Q: An arginine juts from the edge of this site, on a response regulatory domain-containing protein from an unclassified Bacteriovorax, and a 72-residue minibinder is modelled against it.

The target reads: MASKIVLVDDDDKIAELSGQSLISKGYDVTIFTEPALAIEFILTHSDVDIIITDNIMPGINGQELIEKCYEERPDLKFILATGDDSSGIEISQYNNSVVIVPKPFKRKDLIDAIEAFK

The starting binder reads: MSPIELVVLDIKRELRERGPSLVLSDRNVAEARDILEHLRDKYGVSTYDGMMEFLPLFVDQFELEIKREAAQ

This is the structural model for those sequences.
């Protein structure tokens, strides 16, 4: 069964590129460029398994998105995309449910992270 | 030749290896170039080698787009 993935990135070119590649590999991906809409979808669709999110986004950032979703759905797994400086990110409170990957997304990094949750 | 043009040639080559019907249209080429320019300008991915790390994403996307167009 393909994992149900939500991909959140306010950069629509990168979101589309990454999302279509995952879809071509057989993953079930829903793409959002607005984090608030992504959160609403995630919390109303219990079949969502994995969230891929950019960290720096206008309004609600990736860490806030993770915090809100994990609070309601601690079964979720998260892939957090960061730029050059990830040293200040604390994820130990999520019981290994969060993996950090570099941005912009490379296919190997995304697939390795997704498969590491299985 | 620019790094972007070289990578576009590599996208074409990889697609051809996946299937003889997987040919980039002029629109596909323009889209590929636009995304590579975006990677260069926004993310500082400016070298051929750096752009080539994203080659699998491009090939996957365009294979899917070409197949969807053919199924119409």
């Amino acid at each position: 069964m393909a994992s149900k993935i939500v991909l959140v990135d306010d950069d629509d070119k990168i979101a589309e590129l990454s999302g279509q590649s995952l879809i071509s590999k057989g993953y079930d991906v829903t793409i959002f460029t607005e984090p608030a809409l992504a959160i609403e979808f995630i919390l109303t669709h219990s079949d969502v398994d994995i969230i891929i999110t950019d960290n720096i986004m206008p309004g609600i950032n990736g860490q806030e998105l993770i915090e809100k979703c994990y609070e309601e759905r601690p079964d979720l797994k998260f892939i957090l995309a960061t730029g050059d400086d990830s040293s200040g990110i604390e994820i130990s409170q999520y019981n290994n449910s969060v993996v950090i990957v570099p941005k912009p997304f490379k296919r190997k990094d995304l697939i390795d992270a997704i498969e590491a949750f299985k | 030749m620019s790094p972007i043009e070289l990578v576009v040639l590599d996208i074409k080559r990889e697609l051809r290896e996946r299937g003889p019907s997987l040919v980039l249209s002029d629109r596909n080429v323009a889209e590929a170039r636009d995304i590579l320019e975006h990677l260069r300008d926004k993310y500082g991915v400016s070298t051929y080698d750096g752009m080539m790390e994203f080659l699998p994403l491009f090939v996957d996307q365009f294979e899917l787009e070409i197949k969807r167009e053919a199924a119409q």

How do they meet?

A: That arginine is the target's R107. The binder's third helix lies across it and the target's L17 and S21, while its second helix faces target D11, K13 and I14. All structures and outcomes here come from comparing computed predictions, not from measurements.

Q: H38, in the binder's second helix, hydrogen-bonds to target D11 and rests against K13 and I14. Which is predicted to bind more tightly, H38R or the starting design?

A: The starting design, by far, so it remains the current lead. The mutant has no reliable placement on the target. Arginine may be too long for the space histidine fills.

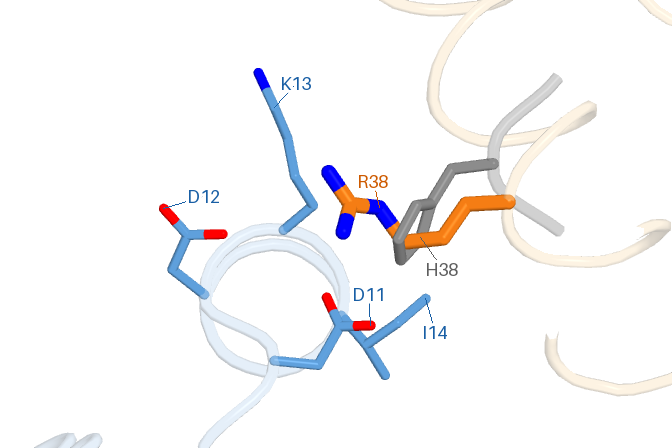
H38R beside target D11, D12, K13 and I14, with the old side chain gray, the new one orange and target residues blue. Here and below, any dashes link polar atoms that lie close in one sampled model; the discussion ignores those that don't recur across predictions.

Q: Binder E53, in the third helix, forms a salt bridge with target K106. Is it fair to say E53Q outperforms the current lead?

A: No, predicted binding is on par, and E53 stays. Glutamine still leans on K106, suggesting the charge pairing adds little.

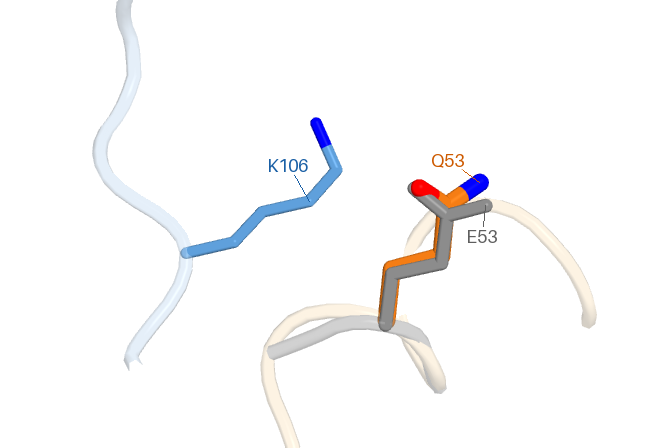
E53Q beside target K106.

Q: Binder M51 and E65, both in the third helix, make no lasting target contact. Does M51L+E65Q bind better?

A: Yes, it is predicted to, and it becomes the current lead. Neither new residue steadily touches the target, so contacts don't explain the gain, and neither swap can be credited alone.

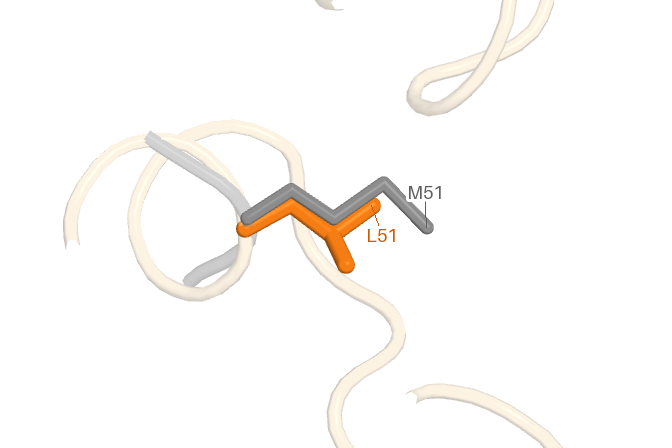
M51L, with no target residue near enough to show.

Q: Binder D60, in the third helix, hydrogen-bonds to target S21 and pairs with R107. Does D60E strengthen binding?

A: No, predicted binding gets far weaker, so D60 stays. Glutamate keeps the salt bridge, but its hydrogen bond goes to target S24 instead of S21. Reach seems to matter here, since the charge is unchanged.

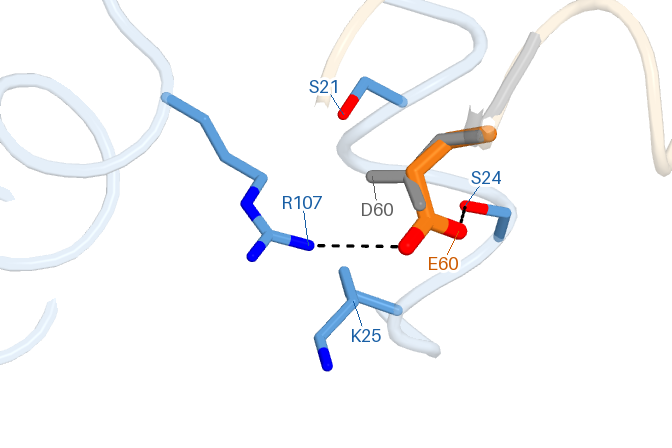
D60E among target S21, S24, K25 and R107.

Q: Binder G50, in the third helix, has no regular target partner. With G50E, does the binder hold on any differently?

A: Not really, by prediction, and the swap is dropped. Binder L64 picks up target I23, but the glutamate finds no partner, which probably explains its small effect.

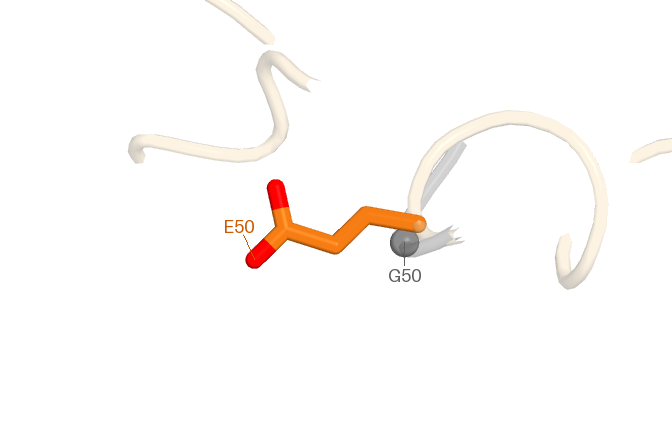
G50E, with no target residue close enough to draw.

Q: Binder D34, in the second helix, makes a salt bridge with target K13. Is binding lower or higher after D34F?

A: Lower in the prediction, so D34 stays. The ring lies against K13, but that packing apparently cannot replace an opposite charge.

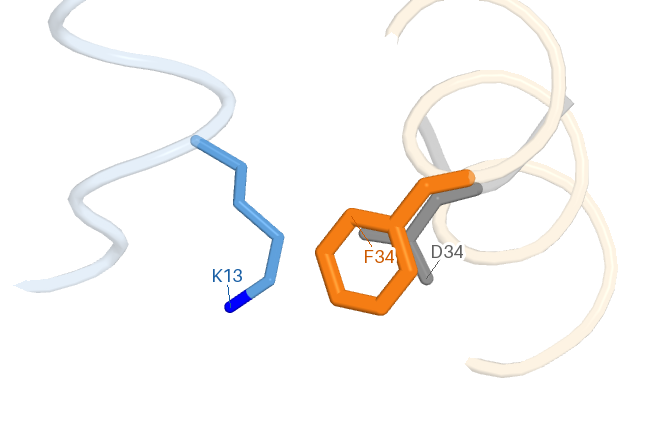
D34F beside target K13.

Q: Binder R18, in the first helix, sits near the equally positive target R107. Which binds more tightly, R18D or the current lead?

A: Neither; their predictions look equivalent, and R18 stays. Aspartate removes the repulsion without forming a steady contact, and binder Y43 loses a hydrogen bond to target K103. The repulsion may have cost little.

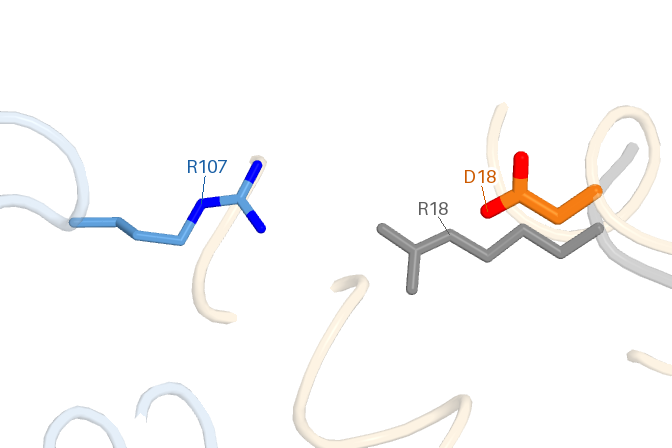
R18D near target R107.

Q: Binder D60 holds target S21 and R107, and L64, a turn along the helix, touches target Q20. Does D60Q+L64V outperform the current lead?

A: No, it is predicted to do far worse and is set aside. No dependable bound arrangement emerges. Losing aspartate is a plausible cause, given D60E, though the smaller valine may contribute.

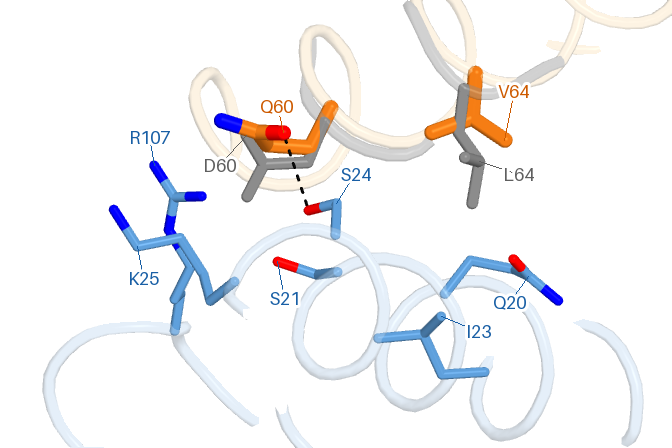
D60Q+L64V with target Q20, S21, I23, S24, K25 and R107.

Q: Binder L57, in the third helix, nestles against target L17, S21 and R107. Does the binder do better with L57M?

A: Yes, modelled binding improves, making this the current lead. Methionine keeps those partners and adds target S18, F105 and K106. Its longer, flexible chain probably fits further between them than branched leucine. Other contacts shift too: binder D60 gains target S24, for instance, while binder Y43 loses its hydrogen bond to target D11.

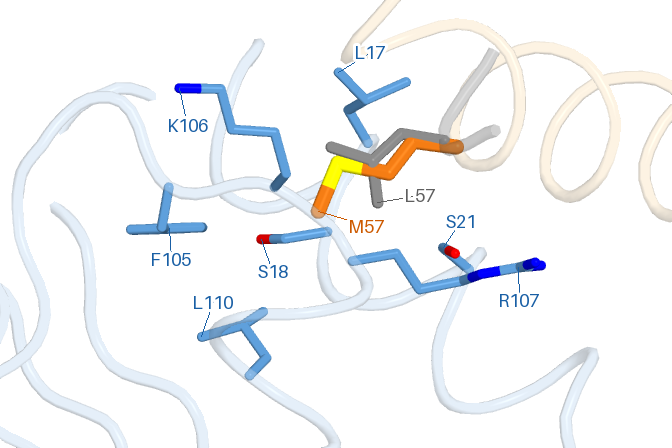
L57M among target L17, S18, S21, F105, K106, R107 and L110.

Q: Binder Q61, in the third helix, touches target L17 and Q20 and hydrogen-bonds to the L17 backbone. Does Q61M strengthen binding?

A: Yes, predicted binding strengthens, and this mutant becomes the current lead. Methionine gives up the hydrogen bond but lies across target E16, L17 and Q20, suggesting that nonpolar cover suits this patch. Elsewhere, binder L39 and K42 reach target I14, while binder R68 loses its hydrogen bond to target Q20.

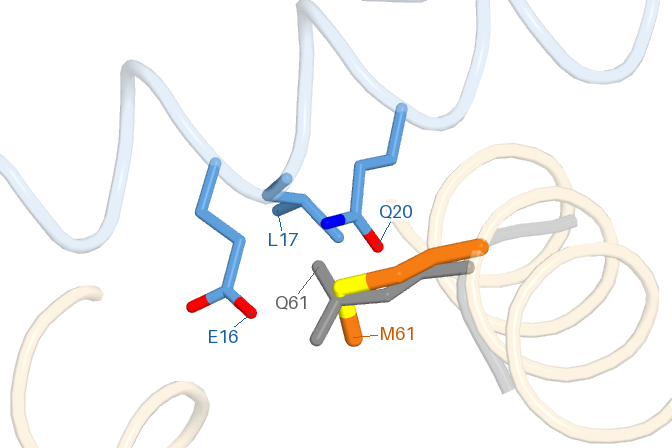
Q61M against target E16, L17 and Q20.

Q: Binder F58, in the third helix, rests on target L17, while binder D60 now engages target S21, S24, K25 and R107. Does F58Q+D60N change the binder's hold?

A: Yes, it is predicted to lose much of its hold and is dropped. Its position on the target is uncertain. Removing a nonpolar ring and a negative charge could each hurt, but their effects can't be separated.

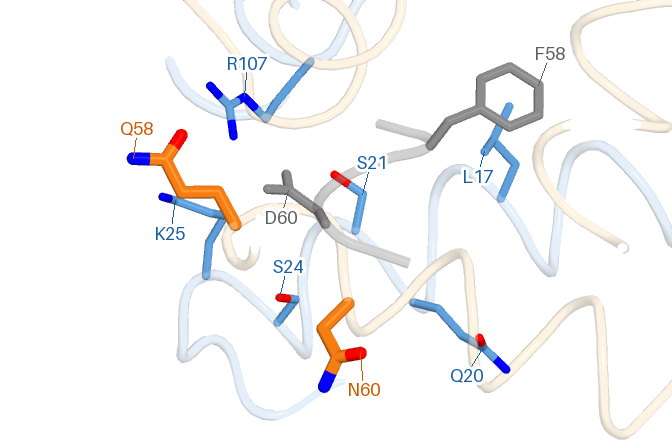
F58Q+D60N laid onto the earlier design's pose, with target L17, Q20, S21, S24, K25 and R107.

Q: Binder E53 still pairs with target K106. In this newer background, is binding lower or higher after E53Q?

A: Neither; the prediction is essentially the same, so E53 stays. Glutamine again touches K106 without a salt bridge, and binder F54 slips off that lysine. The bridge again looks dispensable.

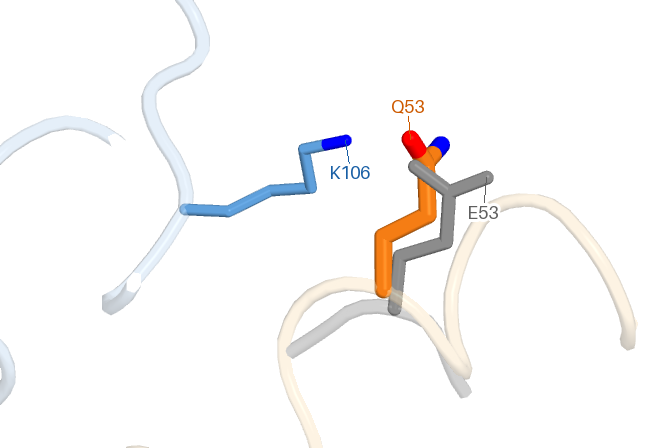
E53Q next to target K106.

Q: E53K reverses the charge facing target K106. Which binds more tightly, this mutant or the current lead?

A: They look equivalent as modelled, and the lead stands. Lysine still lies against K106, while binder F54 again loses that contact. Perhaps the two flexible chains can keep their charged tips apart.

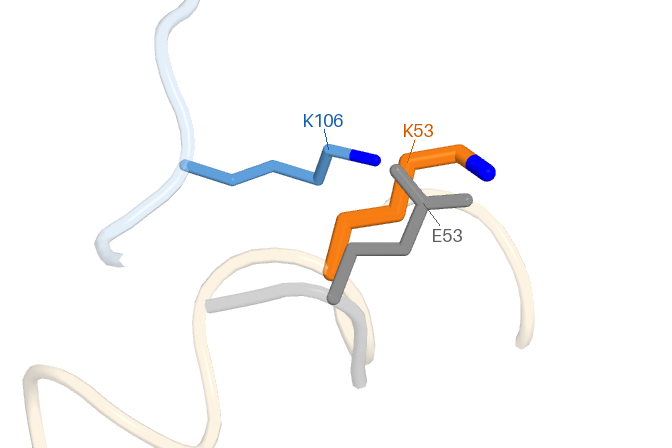
E53K next to target K106.

Q: Binder R68, late in the third helix, only grazes target I23. Would you say R68M outperforms the current lead?

A: No, computed binding is on par, and R68 stays. Methionine makes no lasting contact, and some second-helix contacts rearrange. This position is probably too peripheral to matter much.

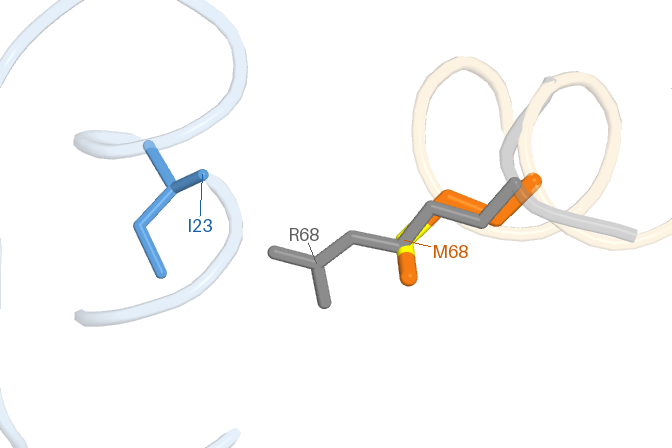
R68M near target I23.

Q: Binder E31, in the second helix, lies near the like-charged target E16, and binder F58 covers target L17. Does E31L+F58Y bind better?

A: No, worse by prediction, so neither swap is kept. Leucine has no steady partner, tyrosine still meets L17, and binder L39 and Y43 lose target I14. The added hydroxyl may suit that nonpolar spot poorly, but either swap could be responsible.

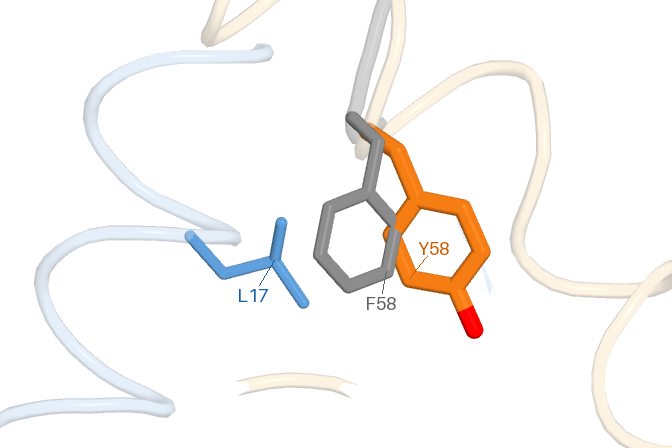
F58Y against target L17.

Q: E31K puts a positive charge where the binder's glutamate faces target E16. Does it strengthen binding?

A: No, expected binding stays about the same, and E31 remains. Lysine does form a salt bridge with E16, but binder K42 and Y43 lose target I14. The changes may cancel, or the bridge may be worth little in water.

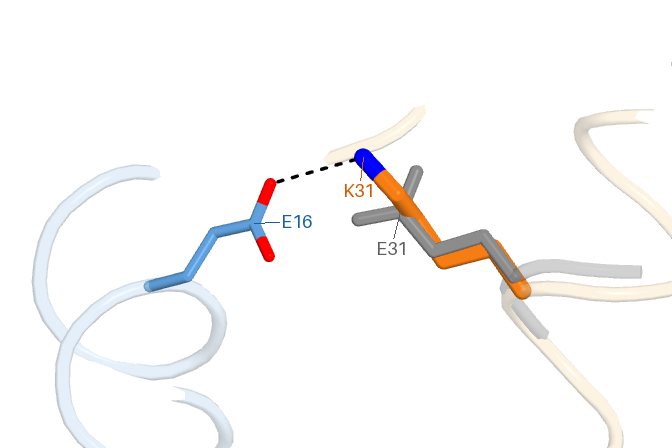
E31K beside target E16.

Q: With F58M alone replacing the binder's ring on target L17, does it hold on any differently?

A: Yes, its predicted hold loosens, so F58 stays. Methionine still reaches L17, but binder D34 loses its bridge to target K13, and binder L39 and K42 leave target I14. The rigid ring may help brace the second helix.

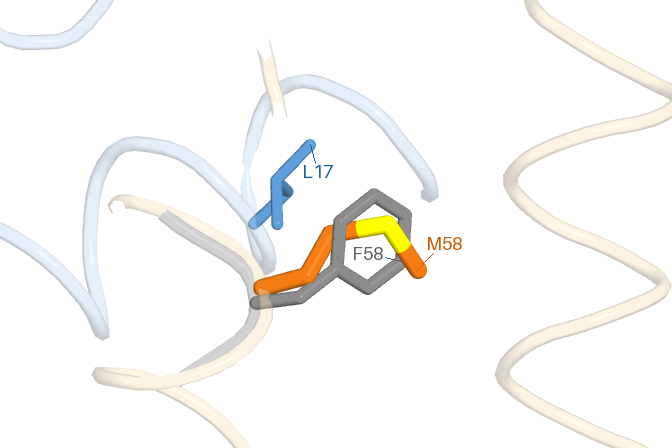
F58M against target L17.

Q: Binder E53 pairs with target K106, and binder D60 with target R107 while hydrogen-bonding to S21 and S24. Is binding lower or higher after E53D+D60H?

A: Far lower, as predicted, and the lead stands. D53 keeps its salt bridge, whereas H60 touches target S24 and R107 with neither bridge nor hydrogen bonds. Position 60 is the likelier cause, given the tolerance at 53, though this pair doesn't isolate it.

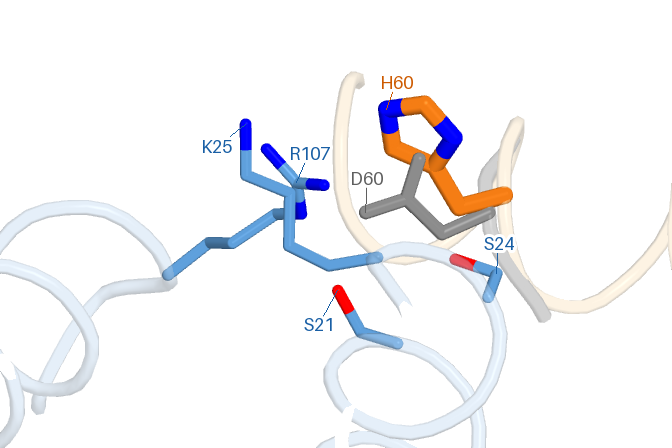
D60H among target S21, S24, K25 and R107.

Q: Which design comes out best overall?

A: M51L+L57M+Q61M+E65Q, which is predicted to bind far better than the start, with a confidently modelled interface.

Its sequence is: MSPIELVVLDIKRELRERGPSLVLSDRNVAEARDILEHLRDKYGVSTYDGLMEFLPMFVDMFELQIKREAAQ

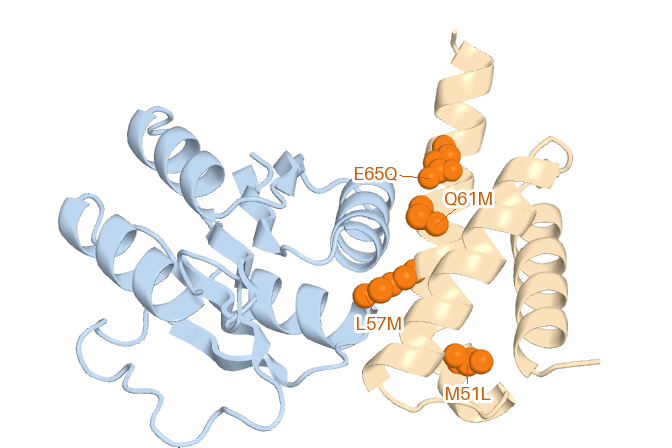
The final complex, with the target pale blue, the binder pale orange and side chains that differ from the start as orange spheres.

Q: What does this target want from a binder?

A: The predictions favor nonpolar cover around target L17: flexible methionines at binder positions 57 and 61, and phenylalanine at 58. Beside them they favor the short, negative D60, meeting target S21 and R107. In the binder's second helix, they favor H38 against target D11 and D34 against target K13. Binder L51 and Q65 are supported only as a pair, though Q65 hydrogen-bonds to target E16 and Q20 in the final model.

They argue against replacing binder D60, even with glutamate, and against arginine at 38, phenylalanine at 34 or methionine at 58. The single charge swaps at 18, 31, 50, 53 and 68 make little predicted difference, so an extra salt bridge is no guarantee of a gain.